Reading a binder interface on a bacterial sigma factor, mutation by mutation

The target is an RNA polymerase sigma factor from a Bacillota bacterium, and the binder is a minibinder of 70 residues. Structures and binding outcomes alike are computed, by a model that scores predicted interfaces; nothing here is measured.

Target sequence: MKGLRHVGFDELYEENAAAVYGYLMFKLRSEELAEDLLQETFLAVYQSLERAEKIKAPKAWILAIAQNKMVDHLRQKKPLKSLSQAEPSYRQEIDSHLFLGEILDQLAGVEQAIIYGLYVEDLTYSELAGILGIPAGTVKSKAHYARKRLRQWLKEAGK

Starting design: MPSRKEERRERLRELVRRLQRNPGDEEAGRELDELLREMDRDAGYDPREYSLEMISARIIYNIFREIARQ

Predicted complex (target, then binder):
Amino acid sequence: MKGLRHVGFDELYEENAAAVYGYLMFKLRSEELAEDLLQETFLAVYQSLERAEKIKAPKAWILAIAQNKMVDHLRQKKPLKSLSQAEPSYRQEIDSHLFLGEILDQLAGVEQAIIYGLYVEDLTYSELAGILGIPAGTVKSKAHYARKRLRQWLKEAGK
Amino acid sequence: MPSRKEERRERLRELVRRLQRNPGDEEAGRELDELLREMDRDAGYDPREYSLEMISARIIYNIFREIARQ
Repeated sequence: MKGLRHVGFDELYEENAAAVYGYLMFKLRSEELAEDLLQETFLAVYQSLERAEKIKAPKAWILAIAQNKMVDHLRQKKPLKSLSQAEPSYRQEIDSHLFLGEILDQLAGVEQAIIYGLYVEDLTYSELAGILGIPAGTVKSKAHYARKRLRQWLKEAGK
Repeated sequence: MPSRKEERRERLRELVRRLQRNPGDEEAGRELDELLREMDRDAGYDPREYSLEMISARIIYNIFREIARQ
């Protein structure tokens, strides 16, 4: 009941912005893109504030918004190839996945999102299914595959 | 001279390597968990403090906890 009457925009931001930024950083590996999409995500939250105040699990809902904004942005066409003046992501995070770099590149983007949600944000399979737009059983099977790959890779790296 | 961000990154690396050699290293696990909680608190003030190194280390920490439970 508390969230329905006391949820202001500032509280939603303070409680969820790190999770959203972390998700975007994990997927995009770019501080500038993550910051831009974080702002776009919370603008959308603000525009839907009445709805946001009634949601019991706002983190998953906000992450779904961030997911959609990220997909839309990645489809955006930009003349980056002409002159290559816009190289911000490459400059800022050259090797930011020091412990997981190669193995994360071998996982599909959906598998990466599932790993982030399970281990960093403690999301349920059902919440991840909603964020990703896939059935919860599919989330569960992809989670098991990704865990197996990560465990194997980490044991081999420790040798 | 390394910055505080670089020092925390190096400490993360040290703790992760200890866990890689011995997933049952409970002290390394506790130190890593505490370091990650400190970094989470800083990110509560400024989301841009939430780094890819923190994210990776948290994933690794949770995977090693799963391994150590055997």

In the predicted complex, the binder's helix 3 does most of the work. Its I55, I59, I60 and I63 lie against a greasy surface made by the target's F26, F99, L100, Y119 and L154, among others. Near the end of that helix, E66 forms salt bridges with the target's R147 and R151. Helix 1 adds R13 and V16 beside the target's F99, and the loop before helix 3 places P47, R48 and Y50 near the target's A17, A18, Y21 and G22. Each variant below is built on the running best and compared with it.

The first variant carries I55P and A57E, both in helix 3. I55 packs against the target's G22, F26 and Y116, while A57 has no steady contact. Together the mutations are predicted to be strongly deleterious, so the starting design remains the running best. P55 keeps only Y116, and the binder shifts in its modelled position. Proline fits poorly inside a helix, which probably contributes.

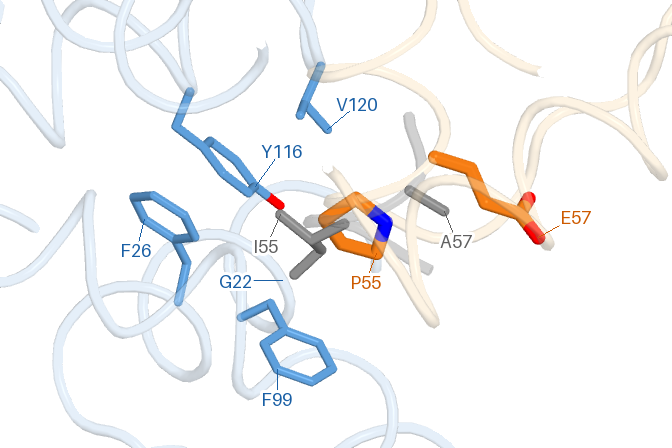
Close-up of I55P and A57E, with old side chains gray, new ones orange and the target's G22, F26, F99, Y116 and V120 blue. Only one of the repeated predictions is pictured each time, with dashes for its possible hydrogen bonds; some don't hold up in repeat predictions, and the text doesn't count them.

The next variant combines R13Y in helix 1 with E66T in helix 3. R13 packs on the target's L98 and F99; E66 hydrogen-bonds to Y119 and pairs with R147 and R151. The result is a poorer predicted binder, and neither mutation is kept. Y13 still meets F99 but loses L98, and T66 makes only slight contact with R151. Threonine has no charge to offer two arginines, a likely part of the cost.

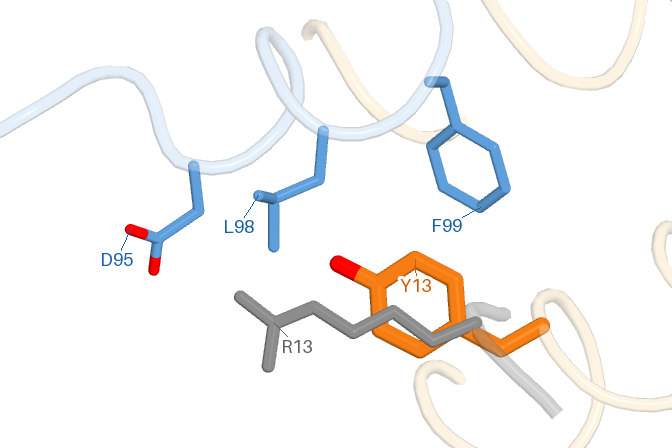
Close-up of R13Y beside the target's D95, L98 and F99.

Now take R9F and L52T. R9, in helix 1, has no steady contact, whereas L52, at the start of helix 3, packs on the target's M25, R29 and E93. This pair is computed to be unfavorable, and the running best stands. F9 still finds no partner. T52 keeps M25, picks up L98 and hydrogen-bonds to D95, but loses R29 and E93. The smaller, more polar side chain may give up more packing than the new bond repays.

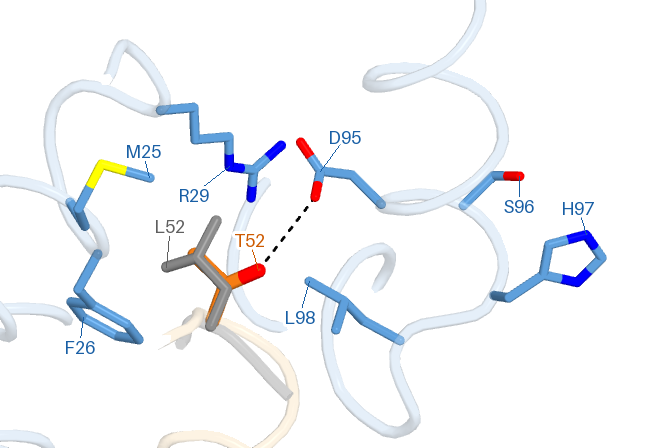
Close-up of L52T with the target's M25, F26, R29, D95, S96, H97 and L98.

Position 52 changes again in a variant with R9K, L52E and N62G. N62, in helix 3, packs on the target's Y119 and hydrogen-bonds to its backbone. The model scores this combination as a much poorer predicted binder, and it is set aside. E52 only grazes M25 and R29, G62 only grazes Y119, and K9 touches nothing steadily. Glycine has no side chain with which to replace the asparagine's bond, a plausible share of the loss.

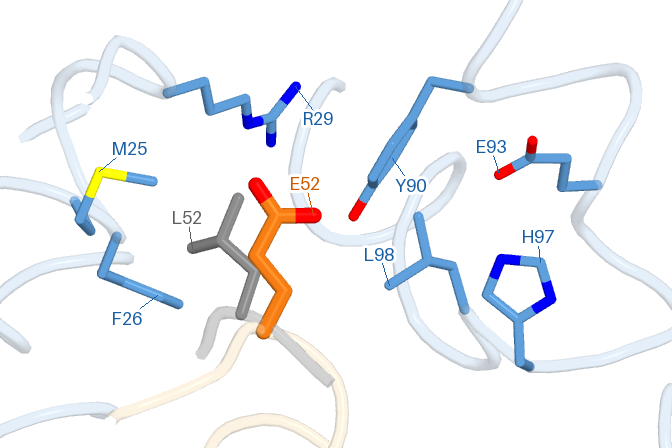
Close-up of L52E with the target's M25, F26, R29, Y90, E93, H97 and L98.

A43P, in helix 2, comes together with E53L, in helix 3. Both old residues make only slight contacts, A43 with the target's A18 and E53 with its F99. The variant is a poorer predicted binder, so A43 and E53 stay. P43 has no steady contact and L53 merely brushes E93. Nearby, P47 loses Y21 and Y50 loses A18, perhaps because a proline in helix 2 disturbs the loop that follows.

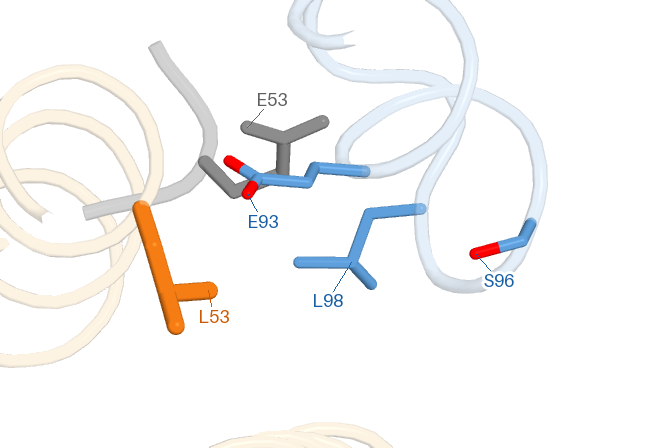
Close-up of E53L near the target's E93, S96 and L98.

Three mutations follow: Y50K in the loop, with R58Y and I59Y in helix 3. Y50 packs on the target's A18 and G22, R58 on V120, and I59 on F26, L100, I115, Y119 and V120. As a set they are predicted to be deleterious, and none is carried forward. Yet K50 gains a salt bridge with E121, Y58 keeps V120, and Y59 touches even more residues than I59 did. The contacts do not explain the result; strain from fitting a bulkier tyrosine at 59 is one possibility.

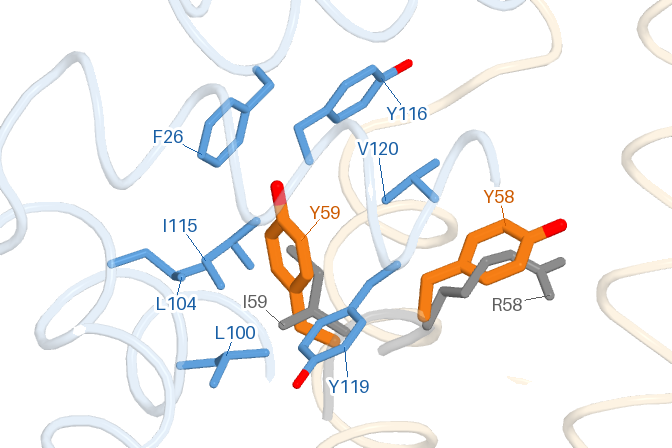
Close-up of I59Y and R58Y with the target's F26, L100, L104, I115, Y116, Y119 and V120.

Another helix 3 variant joins I59V, I60D and F64L. I60 packs on the target's F99, L100 and L154, and F64 lightly touches L154. The combination is computed to be highly unfavorable, leaving the starting design in place. V59 loses F26 and V120, D60 retains only L154, and L64 has no steady contact. Placing a negative charge among greasy residues is probably costly, though the three effects cannot be separated.

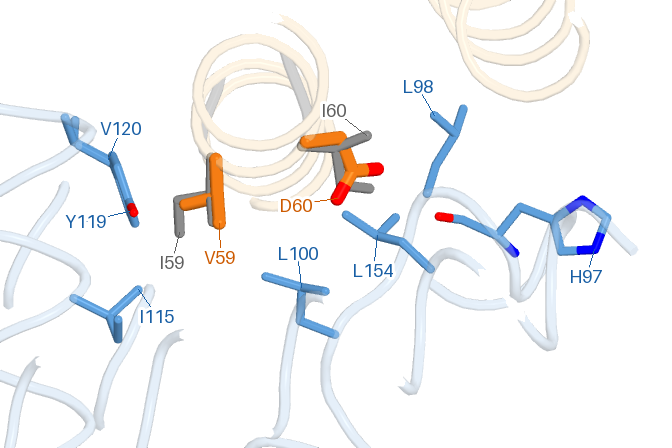
Close-up of I59V and I60D with the target's H97, L98, L100, I115, Y119, V120 and L154.

The same stretch is altered by I60Q, I63L and F64Y. Here I63 packs on the target's Y119, L150, R151 and L154. This variant is a better predicted binder, so all three mutations enter the running best. Q60 hydrogen-bonds to the backbone of L98 while still packing on L100 and L154. L63 stays greasy and keeps all but R151, and Y64 now packs on L154. Polarity that finds a partner without giving up all the packing may help, but no single mutation can be credited.

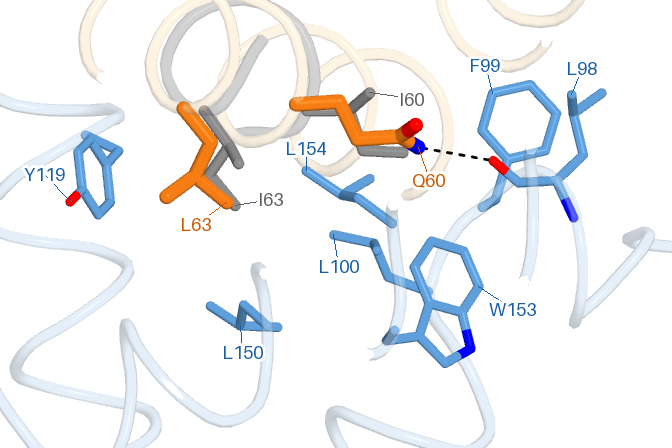
Close-up of I63L and I60Q with the target's L98, F99, L100, Y119, L150, W153 and L154.

Against this new running best, E53Q and I59S are tried together. E53 packs on the target's F99, and I59 fills the pocket lined by F26, L100, I115, Y119 and V120. The pair is predicted to be strongly deleterious, and both original residues stay. The model no longer settles on a reliable placement, so the new contacts cannot be read. Small, polar serine is a poor replacement for isoleucine in greasy surroundings, a likely contributor.

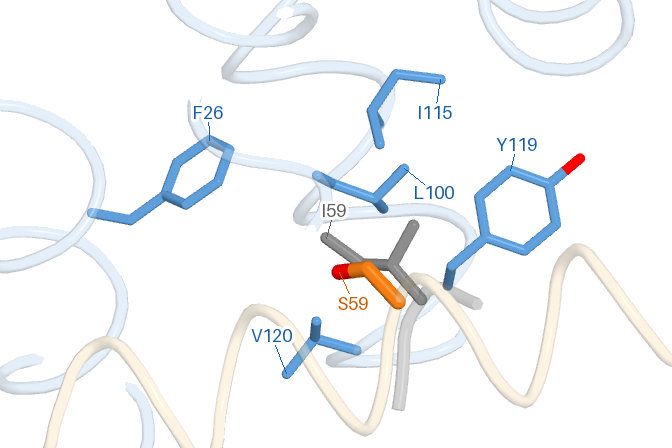
Close-up of I59S with the target's F26, L100, I115, Y119 and V120.

V16G, in helix 1, is paired with I55V, in helix 3. In the running best, V16 packs on the target's L98, and I55 on G22, F26 and Y116. The variant is a far poorer predicted binder and is not adopted. V55 keeps all three of its partners, but G16 touches nothing steadily, and hydrogen bonds from Q20 and Q60 to the backbone of L98 disappear. Losing the side chain at 16 may loosen this edge, although the pair was never split.

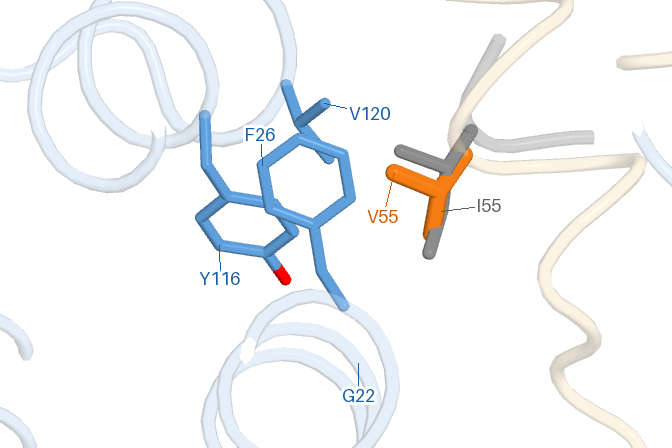
Close-up of I55V with the target's G22, F26, Y116 and V120.

Q60L, Y64L and I67L make the end of helix 3 greasier. Q60 contacts the target's L98, L100 and L154, Y64 packs on L154, and I67 on R151. The computed outcome is unfavorable, and the running best is unchanged. All three leucines still pack, L67 even adding L154, but L60 cannot make the hydrogen bond to L98. Helix 1 also loses its L98 contacts through R13, V16 and R17. The missing bond may matter, though it need not be the whole cause.

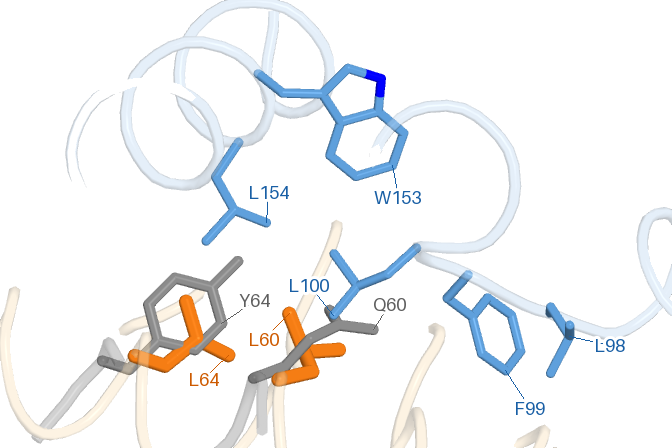
Close-up of Q60L and Y64L with the target's L98, F99, L100, W153 and L154.

Next come R58V and E66A in helix 3, replacing the arginine that packs on the target's V120 and the glutamate that bonds to Y119, R147 and R151. The variant is predicted to be much worse, and neither mutation is retained. V58 still packs on V120, while A66 has no steady contact. Alanine can neither pair with the arginines nor hydrogen-bond through its side chain, which probably accounts for part of the drop.

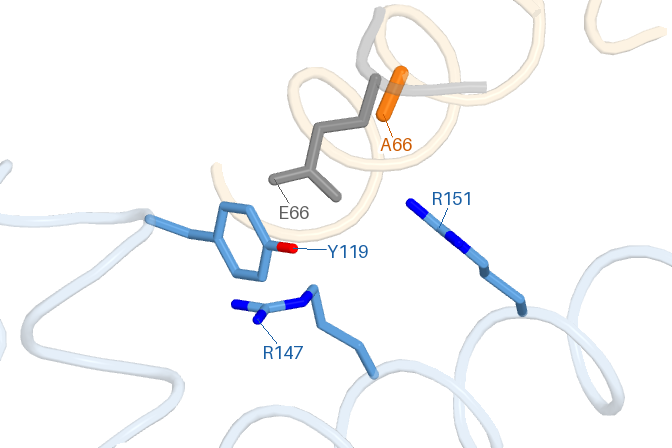
Close-up of E66A with the target's Y119, R147 and R151.

R21L, in helix 1, accompanies S56F, in helix 3. R21 lightly touches the target's G158; S56 packs on F99 and L100 and hydrogen-bonds to the backbone of F99. The pair makes a poorer predicted binder, so both old residues remain. L21 touches nothing steadily. F56 reaches F26, L83, L100, G101 and L104, but it loses the bond to F99, and R13 and V16 lose their contacts in helix 1. The large ring may crowd a place that suits a small side chain.

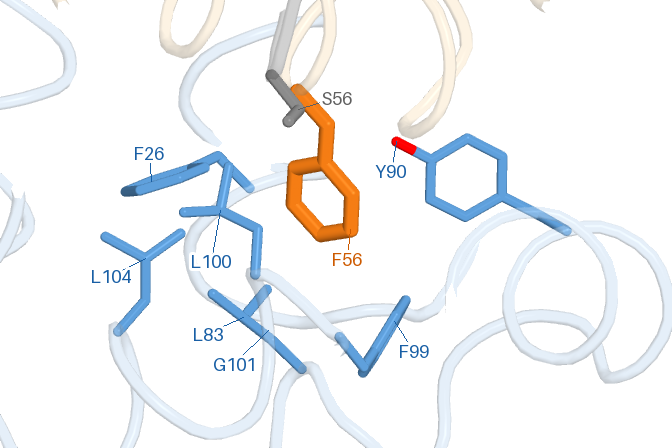
Close-up of S56F with the target's F26, L83, Y90, F99, L100, G101 and L104.

G44R, in helix 2, is combined with Y50K, in the loop. G44 barely meets the target's E14, and Y50 packs on A18 and G22. Together they are computed to be favorable, and both join the running best. R44 forms a salt bridge with the target's E15 and K50 forms one with its E121, while R48 loses its own with E35. Opposite charges offer a reasonable explanation, but the two contributions are not separated.

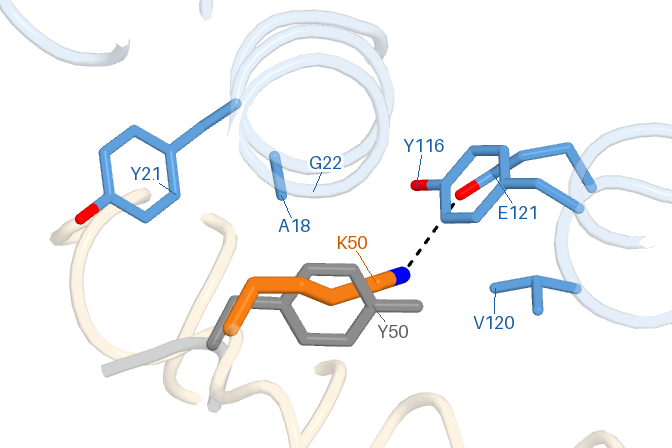
Close-up of Y50K with the target's A18, Y21, G22, Y116, V120 and E121.

In S51T with Q70E, neither old residue has a steady contact, one lying in the loop before helix 3 and the other at the chain's end. The variant is predicted to be neutral, and the running best is kept. T51 still touches nothing, but E70 forms a salt bridge with the target's R151, and R13 gains one with D95. Charge pairs at an exposed edge may add little overall.

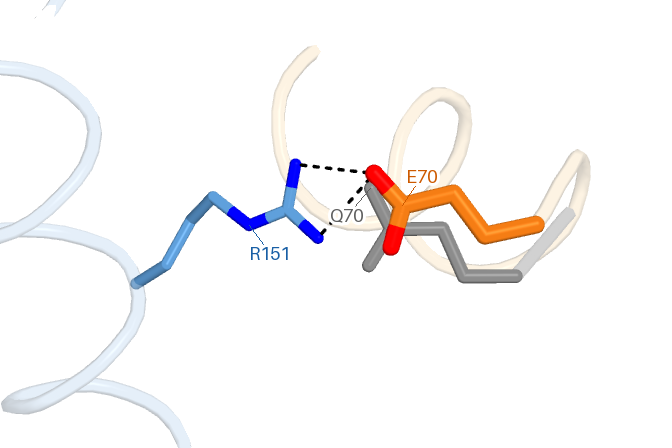
Close-up of Q70E with the target's R151.

Q70E returns beside K5Q, in helix 1, and D40E, in helix 2, two more positions without steady contact. Again the prediction barely moves, and nothing is carried forward. Q5 and E40 remain without partners, while E70 pairs with the target's R151 as before. Twice, then, this salt bridge appears without a predicted gain.

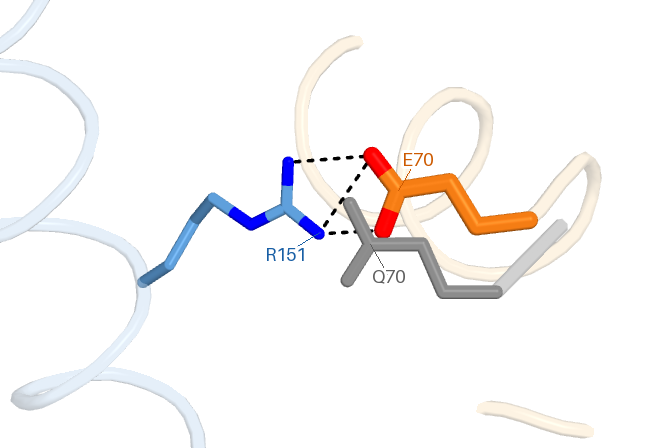
Close-up of Q70E with K5Q and D40E also present, showing the target's R151.

R44L and Q60V revisit two positions already changed. R44 pairs with the target's E15, and Q60 bonds to the backbone of L98 while packing on L100 and L154. The variant is about as good a predicted binder as the running best, which is therefore retained. L44 only grazes E14. V60 gives up the hydrogen bond but packs on F99, L100 and L154, so added greasy contact may offset the lost polar ones.

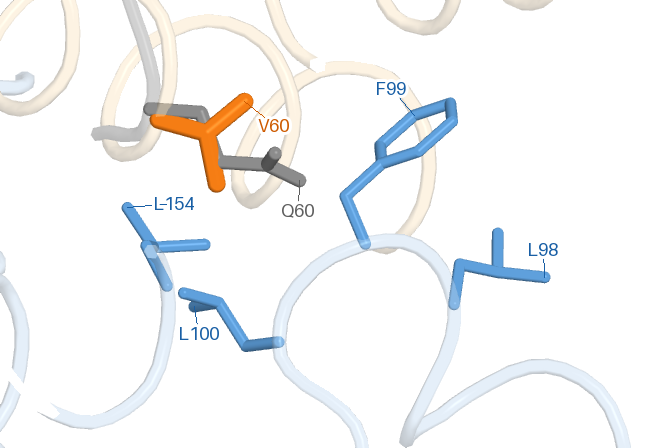
Close-up of Q60V with the target's L98, F99, L100 and L154.

The overall best is therefore the variant that added G44R and Y50K to I60Q, I63L and F64Y. It is a far better predicted binder than the starting design.

Final design: MPSRKEERRERLRELVRRLQRNPGDEEAGRELDELLREMDRDARYDPREKSLEMISARIQYNLYREIARQ

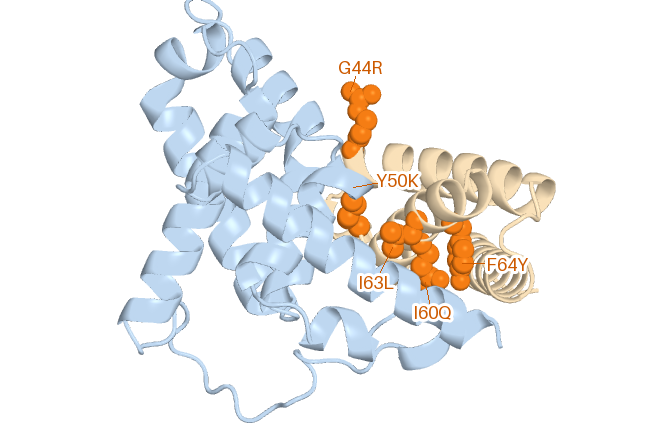
The whole final complex, with the target pale blue, the binder pale orange and the side chains that differ from the start shown as orange spheres.

What does this target want from a binder? The predictions favor a helix whose greasy face, at I55, I59 and L63, fills the surface around the target's F26, I115, Y116, Y119 and L150. At 59, valine, serine and tyrosine all appear in poorer variants, so isoleucine is the safe choice, although other mutations were always present. L52 should stay greasy, since threonine and glutamate there both came with losses. E66 should keep its negative charge facing R147 and R151, and N62 and S56 are best left as they are. Position 60 is more tolerant: glutamine and valine both appear in good company, while aspartate and leucine sit in poorer variants. In the loop, K50 suits the target's E121, but it did not rescue the variant with tyrosines at 58 and 59. The things to avoid are proline within the helices, charge or small polar groups in the greasy center, and the assumption that every new contact or salt bridge improves predicted binding.